Student: The target is a gamma-glutamylcyclotransferase family protein from Allobaculum mucilyticum. Its site combines a helical surface, where hydrophobic and charged residues mingle, with a cluster of aromatic side chains.

Target sequence: SGWLKEDNMKNYAAYGSNLNIGQMSHRCPGAKLLGTAWLEDWKLLFKGSKTGSYLTVEPRKGSRVPIGIWRVNESNENQLDIYEGFPTFYQKFEKRVKVCLTDGTTKRMKIFFYAMPTSAKLGMPTKHYLITCMDGYEDFGFDLTCLEEALMASRRTK

Starting 92-residue minibinder: MSRRQRRRRKVLRQIKNLLDILDFFLEEEARETGNERALRLIRELRRNLRRLMRKARRGELTEDEAARAYNQFRAVLEAIITEDDLDDDDRN

In silico complex, binder last:
Amino acid sequence: SGWLKEDNMKNYAAYGSNLNIGQMSHRCPGAKLLGTAWLEDWKLLFKGSKTGSYLTVEPRKGSRVPIGIWRVNESNENQLDIYEGFPTFYQKFEKRVKVCLTDGTTKRMKIFFYAMPTSAKLGMPTKHYLITCMDGYEDFGFDLTCLEEALMASRRTK
Amino acid sequence: MSRRQRRRRKVLRQIKNLLDILDFFLEEEARETGNERALRLIRELRRNLRRLMRKARRGELTEDEAARAYNQFRAVLEAIITEDDLDDDDRN
Repeated sequence: SGWLKEDNMKNYAAYGSNLNIGQMSHRCPGAKLLGTAWLEDWKLLFKGSKTGSYLTVEPRKGSRVPIGIWRVNESNENQLDIYEGFPTFYQKFEKRVKVCLTDGTTKRMKIFFYAMPTSAKLGMPTKHYLITCMDGYEDFGFDLTCLEEALMASRRTK
Repeated sequence: MSRRQRRRRKVLRQIKNLLDILDFFLEEEARETGNERALRLIRELRRNLRRLMRKARRGELTEDEAARAYNQFRAVLEAIITEDDLDDDDRN
């Protein structure tokens, strides 16, 4: 019924493969694209394993990451938690951000996002994961600077 | 800065990002694994991206051509995917 959907709606901020609209429509049927924002004072990195790393963010004053904002229901969040291995592989954070909505107006809203523990190691993604993320960046109109910088950070530690 | 200048700068940045990803990620991996086919595809793509960058610097690159740069990069990336790249454990 309508009461459960409205009471449990949250705003999810994606910065990785869930920017890929096709993937997100599969993982979270009914999720609504609201707009874009910047995750200020966080830095994008690839972490996890040497050759199978995934994107994460960690606090870094002065850095920022482009994010896509999805309106999600409780079922969607439960599915995201499963995909992300919450609470062990990724943890959840909240922040208020200024969102540029699809209608061209702006609104401050609370969003949540996933991030690995900072102890996770830098590494490289698979080509398939990288394609998925790059397609997502294209879907949202983001330039690839943060992705390139994240690859460089992992290369420098290799 | 004008709208035209902002658009040109955005296109140049994207081609630069693609060239850097090609150099830092794809070529280095291809050399480490001895993948000669991947190296040939990468070299051809680099030549094309450099040509497009020169056009963009002269203000001669169309939006369609800029979009095709990404598609060409994507096609090469897909052409060199190996079995190790197909790990299903997709996450964030």

How do they fit together?

Tutor: Binder helices 1 and 3 lie against the helical surface, and the binder's tail reaches the aromatic cluster. Every structure and outcome here is computed, not measured. Mutations always refer to the binder, and each design is made from and compared with the best so far, the baseline.

Student: Would one expect Asp90Arg/Asn92Phe to bind less well than the starting design?

Tutor: No, comparable binding is expected, so the baseline stays. Position 90 keeps its backbone hydrogen bond to target Arg27. Phe92 settles among target Tyr54, Tyr83, Phe89 and Tyr90, but some of asparagine's hydrogen bonds disappear, and binder Arg91 leaves target Tyr54. Gains and losses may cancel.

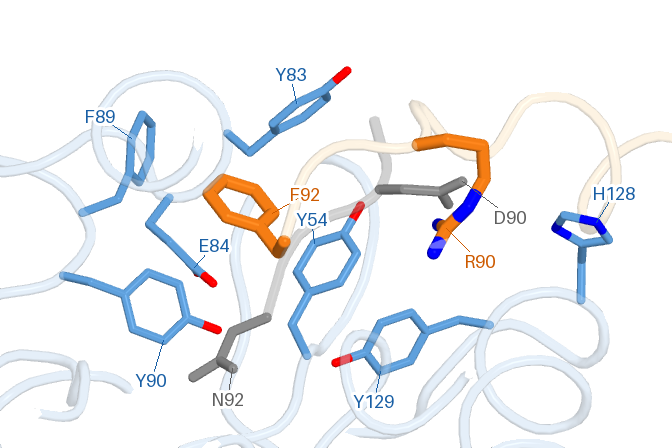
Asn92Phe and Asp90Arg, with old side chains gray, new ones orange, and target residues including Tyr54, Phe89 and Tyr90 blue. Here and below, any dashes link polar atoms that lie close in one sampled model; only those that persist from model to model count as bonds in the text.

Student: Would Leu18Phe/Glu32Asp be worth keeping?

Tutor: No, predicted binding declines. In helix 1, Phe18 touches target Leu144 just as leucine does, and position 32 makes little contact either way. Nearby, binder Asn17 loses a hydrogen bond to target Thr145. The bulkier ring may unsettle its neighbours, though the two effects aren't separated.

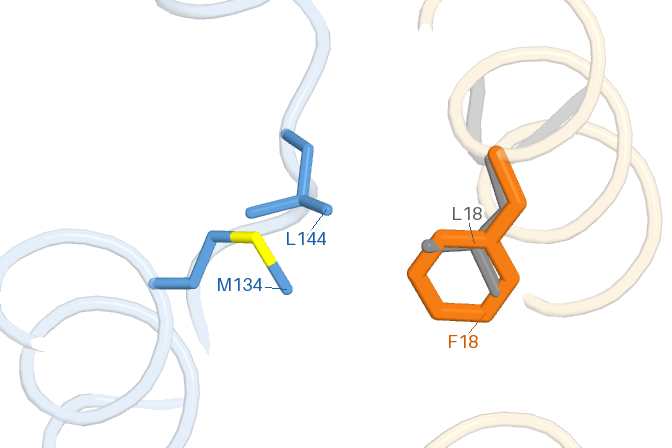
Leu18Phe with target Met134 and Leu144.

Student: Would Phe24Ile/Arg91Lys disrupt binding?

Tutor: No, it enhances predicted binding and becomes the baseline. Ile24 in helix 1 keeps phenylalanine's contact with target Met152 and also rests against Leu151 and Arg155. In the tail, Lys91 retains most of arginine's contacts. A compact, branched side chain may fit the hydrophobic patch better, but either mutation could be responsible.

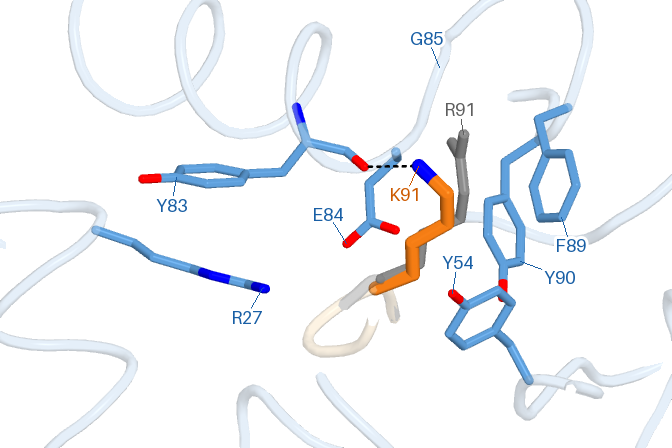
Arg91Lys with target Tyr54, Tyr83, Glu84, Phe89 and Tyr90.

Student: What does Phe25Tyr/Asp90Arg do to affinity?

Tutor: Nothing meaningful in the prediction, so neither is kept. Tyr25 in helix 1 preserves the ring's contacts with target Met124, Pro125, Lys127, Leu130 and Leu151, adding hydrogen bonds to the target backbone. These may only repay the cost of taking a hydroxyl out of water. Position 90 moves its backbone hydrogen bond from target Arg27 to Tyr54.

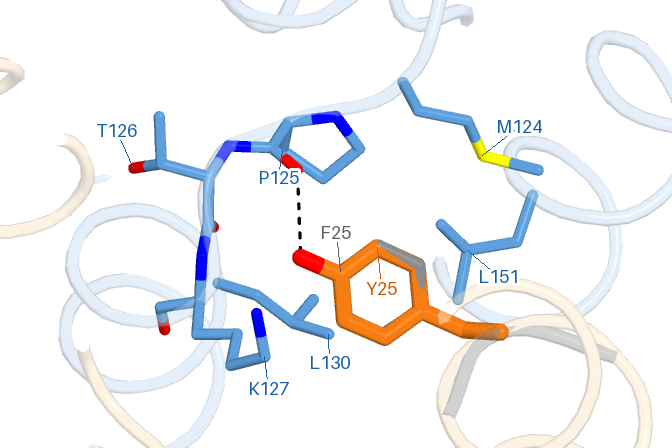
Phe25Tyr with target Met124, Pro125, Thr126, Lys127, Leu130 and Leu151.

Student: What happens when the binder carries Asp20Glu/Arg74Glu?

Tutor: Predicted binding deteriorates sharply, and no reliable arrangement of the complex emerges. In the baseline, Arg74 in helix 3 forms a salt bridge with target Asp135, while Asp20 in helix 1 sits near target Glu148. Glu74 would replace attraction with repulsion, a plausible cause, though there are no trustworthy new contacts to check.

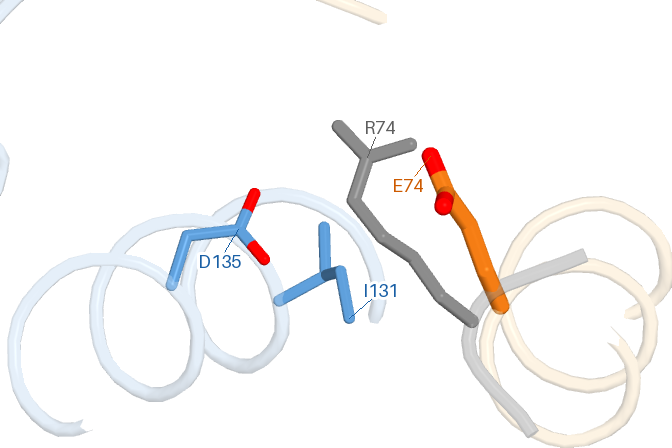
Arg74Glu superimposed on the baseline pose, with target Ile131 and Asp135.

Student: Does Ile80Met/Asn92Phe leave affinity unchanged?

Tutor: No, predicted affinity increases, and this becomes the baseline. Met80 in helix 3 touches target Lys127, as isoleucine does. Phe92 trades several hydrogen bonds for broader contact with the aromatic cluster. Binder Leu77 also reaches target Leu130, and binder Asp90 gains a salt bridge with target Arg27. Since Asn92Phe brings no gain in its earlier pairing, it can't take the credit alone.

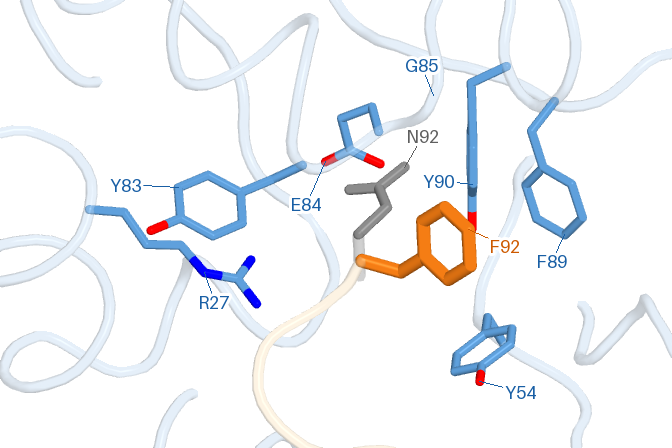
Asn92Phe with target Arg27, Tyr54, Tyr83, Phe89 and Tyr90.

Student: Is Arg74Glu/Phe92Tyr expected to bind less well than the baseline?

Tutor: Yes, weaker binding is predicted. Glu74 gives up the salt bridge and the contact with target Ile131, and faces the target's acidic Asp135 and Glu138. Tyr92 keeps most of phenylalanine's contacts. Repulsion seems the likelier cause, as both designs carrying Glu74 suffer.

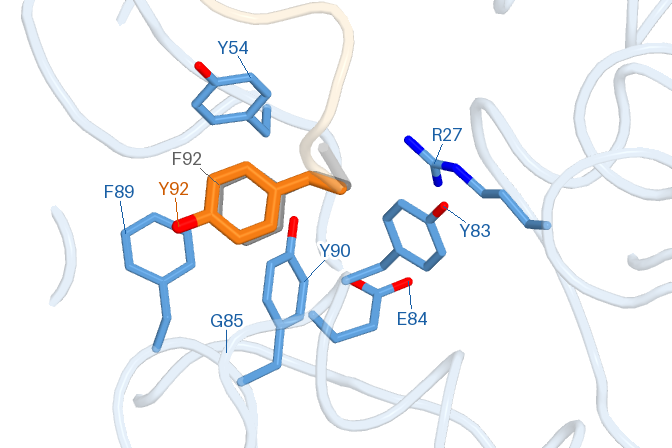
Phe92Tyr with target Tyr54, Tyr83, Glu84, Phe89 and Tyr90.

Student: Would Ile24Phe/Tyr70Phe be worth adopting?

Tutor: No, computed binding falls steeply. Tyr70 in helix 3 hydrogen-bonds to target Asp135 and the backbone of Met134 and Asp135. Phe70 still lies against Met134 and Glu138, but without the hydroxyl those bonds vanish. Restoring Phe24 also sacrifices contact with target Leu151, so both mutations may contribute.

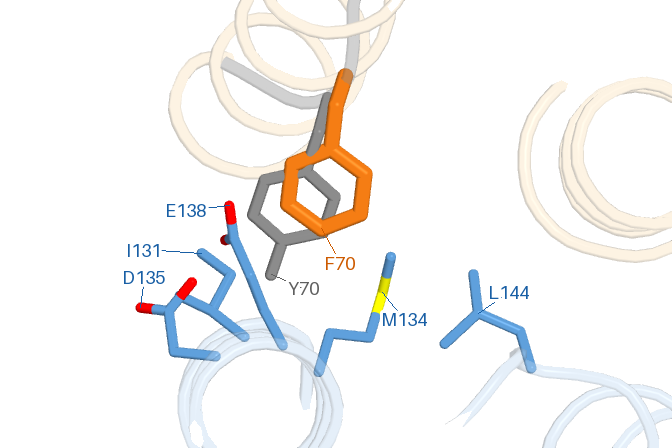
Tyr70Phe with target Met134, Asp135 and Glu138.

Student: Would Glu28Arg/Asp85Glu disrupt binding?

Tutor: No, modelled binding looks undisturbed, and the baseline stands. Arg28 in helix 1 still leans on target Arg155 despite their like charges. Glu85 in helix 4 keeps the salt bridge to target Lys127 and adds contact with Thr126. Both positions seem to allow some latitude.

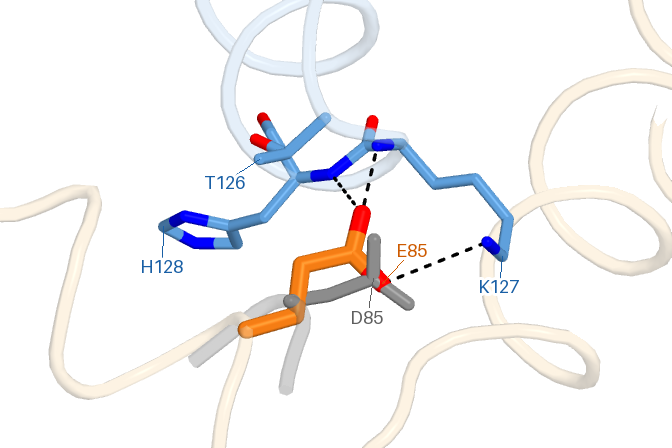
Asp85Glu with target Thr126, Lys127 and His128.

Student: What happens to binding with Asn17Met/Asp90Phe?

Tutor: It is predicted to weaken greatly. Asn17 in helix 1 hydrogen-bonds to target Thr145, Glu148 and the backbone of Leu144, whereas methionine merely rests there. Phe90 touches target Tyr54 but forfeits the salt bridge to Arg27. Hydrophobic contact apparently fails to replace polar pairing at one or both positions.

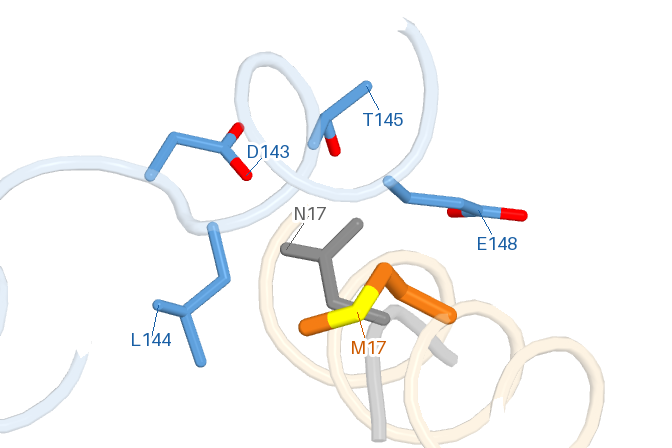
Asn17Met with target Asp143, Leu144, Thr145 and Glu148.

Student: Does Tyr70Trp/Leu77His leave affinity intact?

Tutor: No, predicted affinity drops a long way. Trp70 extends to target Leu144 but loses tyrosine's hydrogen bonds. His77 in helix 3 exchanges target Leu130 for His128 and puts a polar ring against hydrophobic Ile131. Either change could be costly.

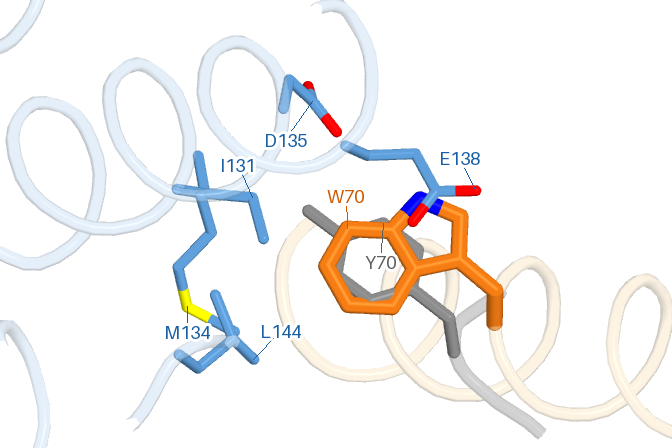
Tyr70Trp with target Met134, Asp135, Glu138 and Leu144.

Student: Should Asp85Glu/Asp90Arg bind less well than the baseline?

Tutor: No, similar binding is expected, and neither is carried forward. Glu85 again holds target Lys127 and reaches Thr126. Arg90 loses the salt bridge to target Arg27 and only grazes Tyr83. That suggests the bridge is dispensable, and makes Asn17Met the stronger suspect in Asn17Met/Asp90Phe.

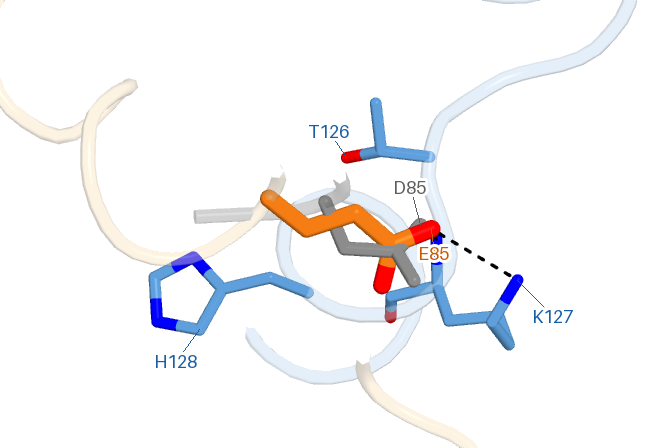
Asp85Glu beside target Thr126, Lys127 and His128.

Student: Would Ile24Glu/Asp89Leu be worth keeping?

Tutor: No, modelled binding declines. Glu24 gains a salt bridge with target Arg155 but abandons Leu151 and Met152. In the tail, Leu89 rests on target His128, which aspartate hardly reaches. The new contacts seem not to make up for the lost hydrophobic packing.

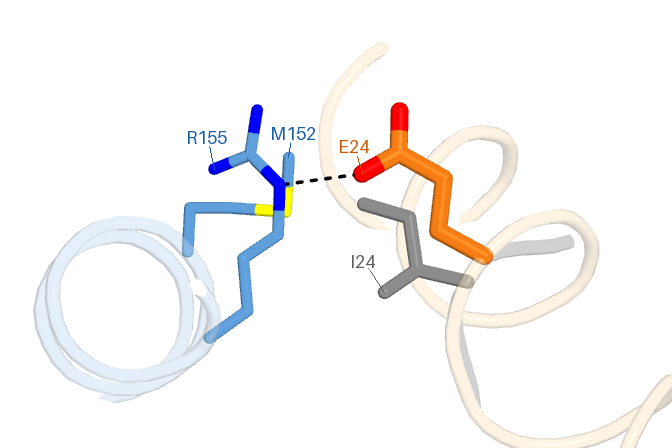
Ile24Glu with target Met152 and Arg155, the old binder overlaid on the new pose.

Student: Would Gln14Tyr/Phe25Gln disrupt binding?

Tutor: Yes, severely, according to the prediction. Gln25 loses the ring's extensive packing and just brushes target Met124. Tyr14, also in helix 1, drops glutamine's hydrogen bond to target Glu138 and lies against Thr145 and Glu148. The binder shifts, which fits the idea of Phe25 as an anchor, though Tyr14 may share the blame.

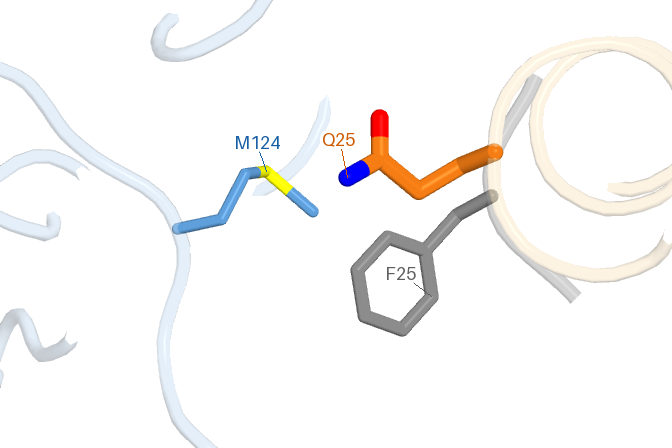
Phe25Gln with target Met124, the old binder overlaid on the new pose.

Student: What happens when the binder carries Lys16Asn/Leu77Glu?

Tutor: Predicted binding is far poorer, with no dependable placement on the target. Judging from the baseline, Asn16 would remove a salt bridge between helix 1 and target Glu148, and Glu77 would push a charge against target Leu130 and Ile131. Burying a charge is generally expensive.

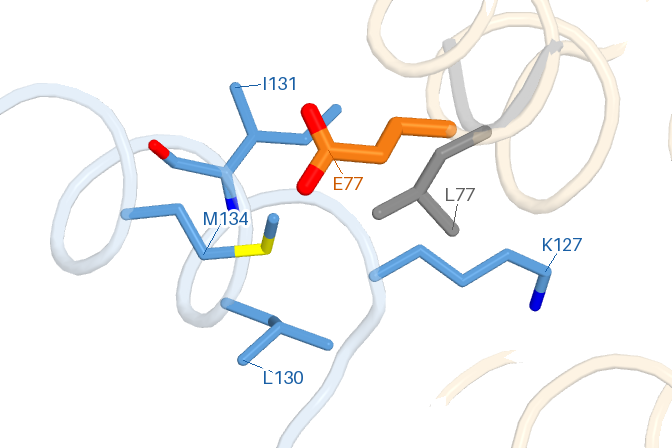
Leu77Glu superimposed on the baseline pose, with target Lys127, Leu130, Ile131 and Met134.

Student: Does Asp20Ala/Phe92His leave affinity intact?

Tutor: Yes, computed affinity holds, and the baseline stays. Ala20 still touches target Glu148 without the like charge, although binder Lys16 loses its bridge to that residue. His92 keeps most of the aromatic contacts and adds a hydrogen bond to target Glu84, so the cluster appears to accept another ring.

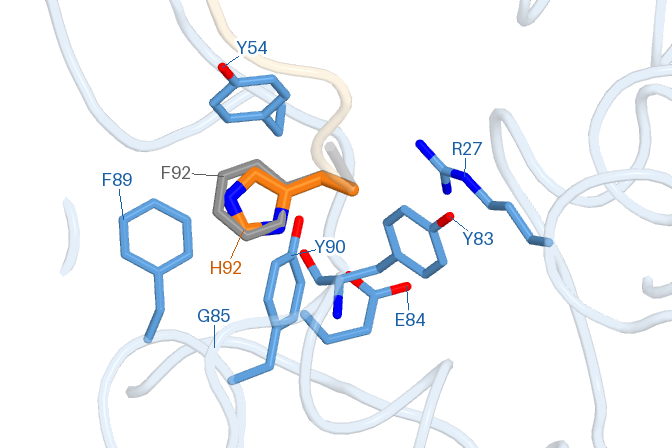
Phe92His with target Tyr54, Tyr83, Glu84, Phe89 and Tyr90.

Student: Is Asp20Ala/Arg74Gln expected to bind less well than the baseline?

Tutor: No, comparable binding is predicted, leaving the baseline in place. Gln74 replaces the salt bridge to target Asp135 with a hydrogen bond, and touches Met134 instead of Ile131. A positive charge therefore seems optional there. Ala20 behaves as before, and binder Lys16 again loses its bridge, which points to Leu77Glu as the main problem in Lys16Asn/Leu77Glu.

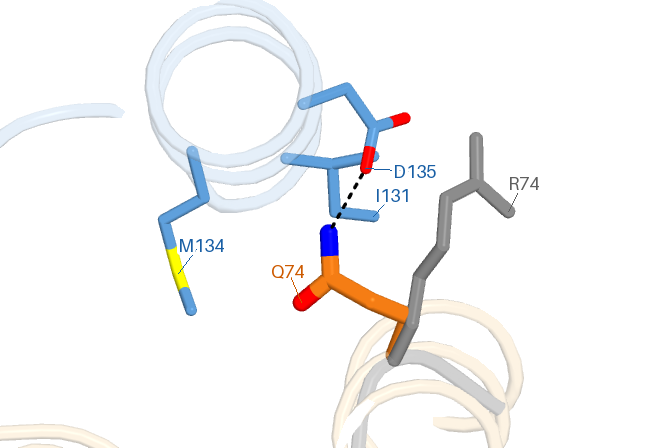
Arg74Gln with target Ile131, Met134 and Asp135.

Student: Would Tyr70Lys/Phe73Leu be worth adopting?

Tutor: No, predicted binding declines heavily. Lys70 scarcely reaches target Glu138 and loses tyrosine's packing and hydrogen bonds, while Leu73 in helix 3 keeps phenylalanine's contact with target Met134. A complementary charge is apparently no substitute for a well-placed ring, although the smaller Leu73 may also matter.

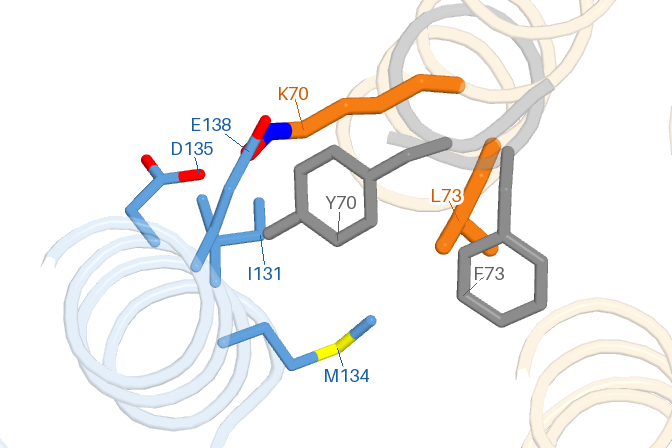
Tyr70Lys and Phe73Leu with target Ile131, Met134, Asp135 and Glu138.

Student: Which design comes out best overall?

Tutor: The one carrying Phe24Ile/Ile80Met/Arg91Lys/Asn92Phe, which is predicted to bind better than the start and has a confidently modelled interface.

Its sequence: MSRRQRRRRKVLRQIKNLLDILDIFLEEEARETGNERALRLIRELRRNLRRLMRKARRGELTEDEAARAYNQFRAVLEAMITEDDLDDDDKF

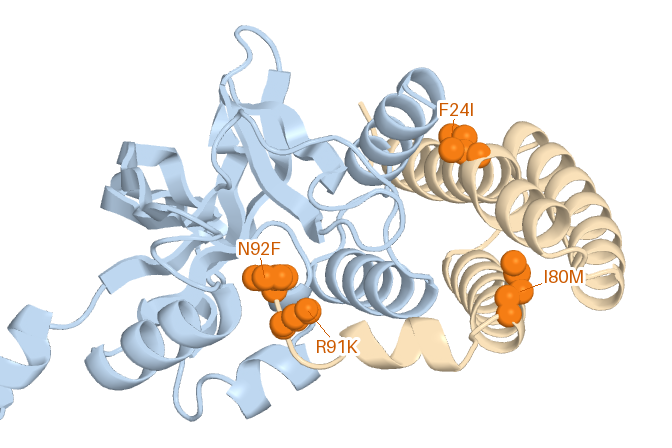
The final complex, with the target pale blue, the binder pale orange, and side chains that differ from the start as orange spheres.

Student: So what does this target want from a binder?

Tutor: Because the mutations come in pairs, preferences at single positions are inferences. On helix 1, the predictions favor Asn17 hydrogen-bonding around target Thr145, a compact hydrophobic residue such as Ile24 against target Leu151 and Met152, and phenylalanine or tyrosine at 25.

On helix 3, they favor Tyr70, offering both ring and hydroxyl to target Met134 and Asp135, arginine or glutamine at 74, and hydrophobic Leu77 against target Leu130 and Ile131. Met80 is favored together with a ring at 92, phenylalanine or histidine, in the target's aromatic cluster. Binder positions 20, 28 and 85 look more forgiving.

The predictions argue against acidic residues at 24, 74 and 77, losing the ring at 25, and removing the hydrogen bonds at 17 or 70, even when the replacement makes new contacts.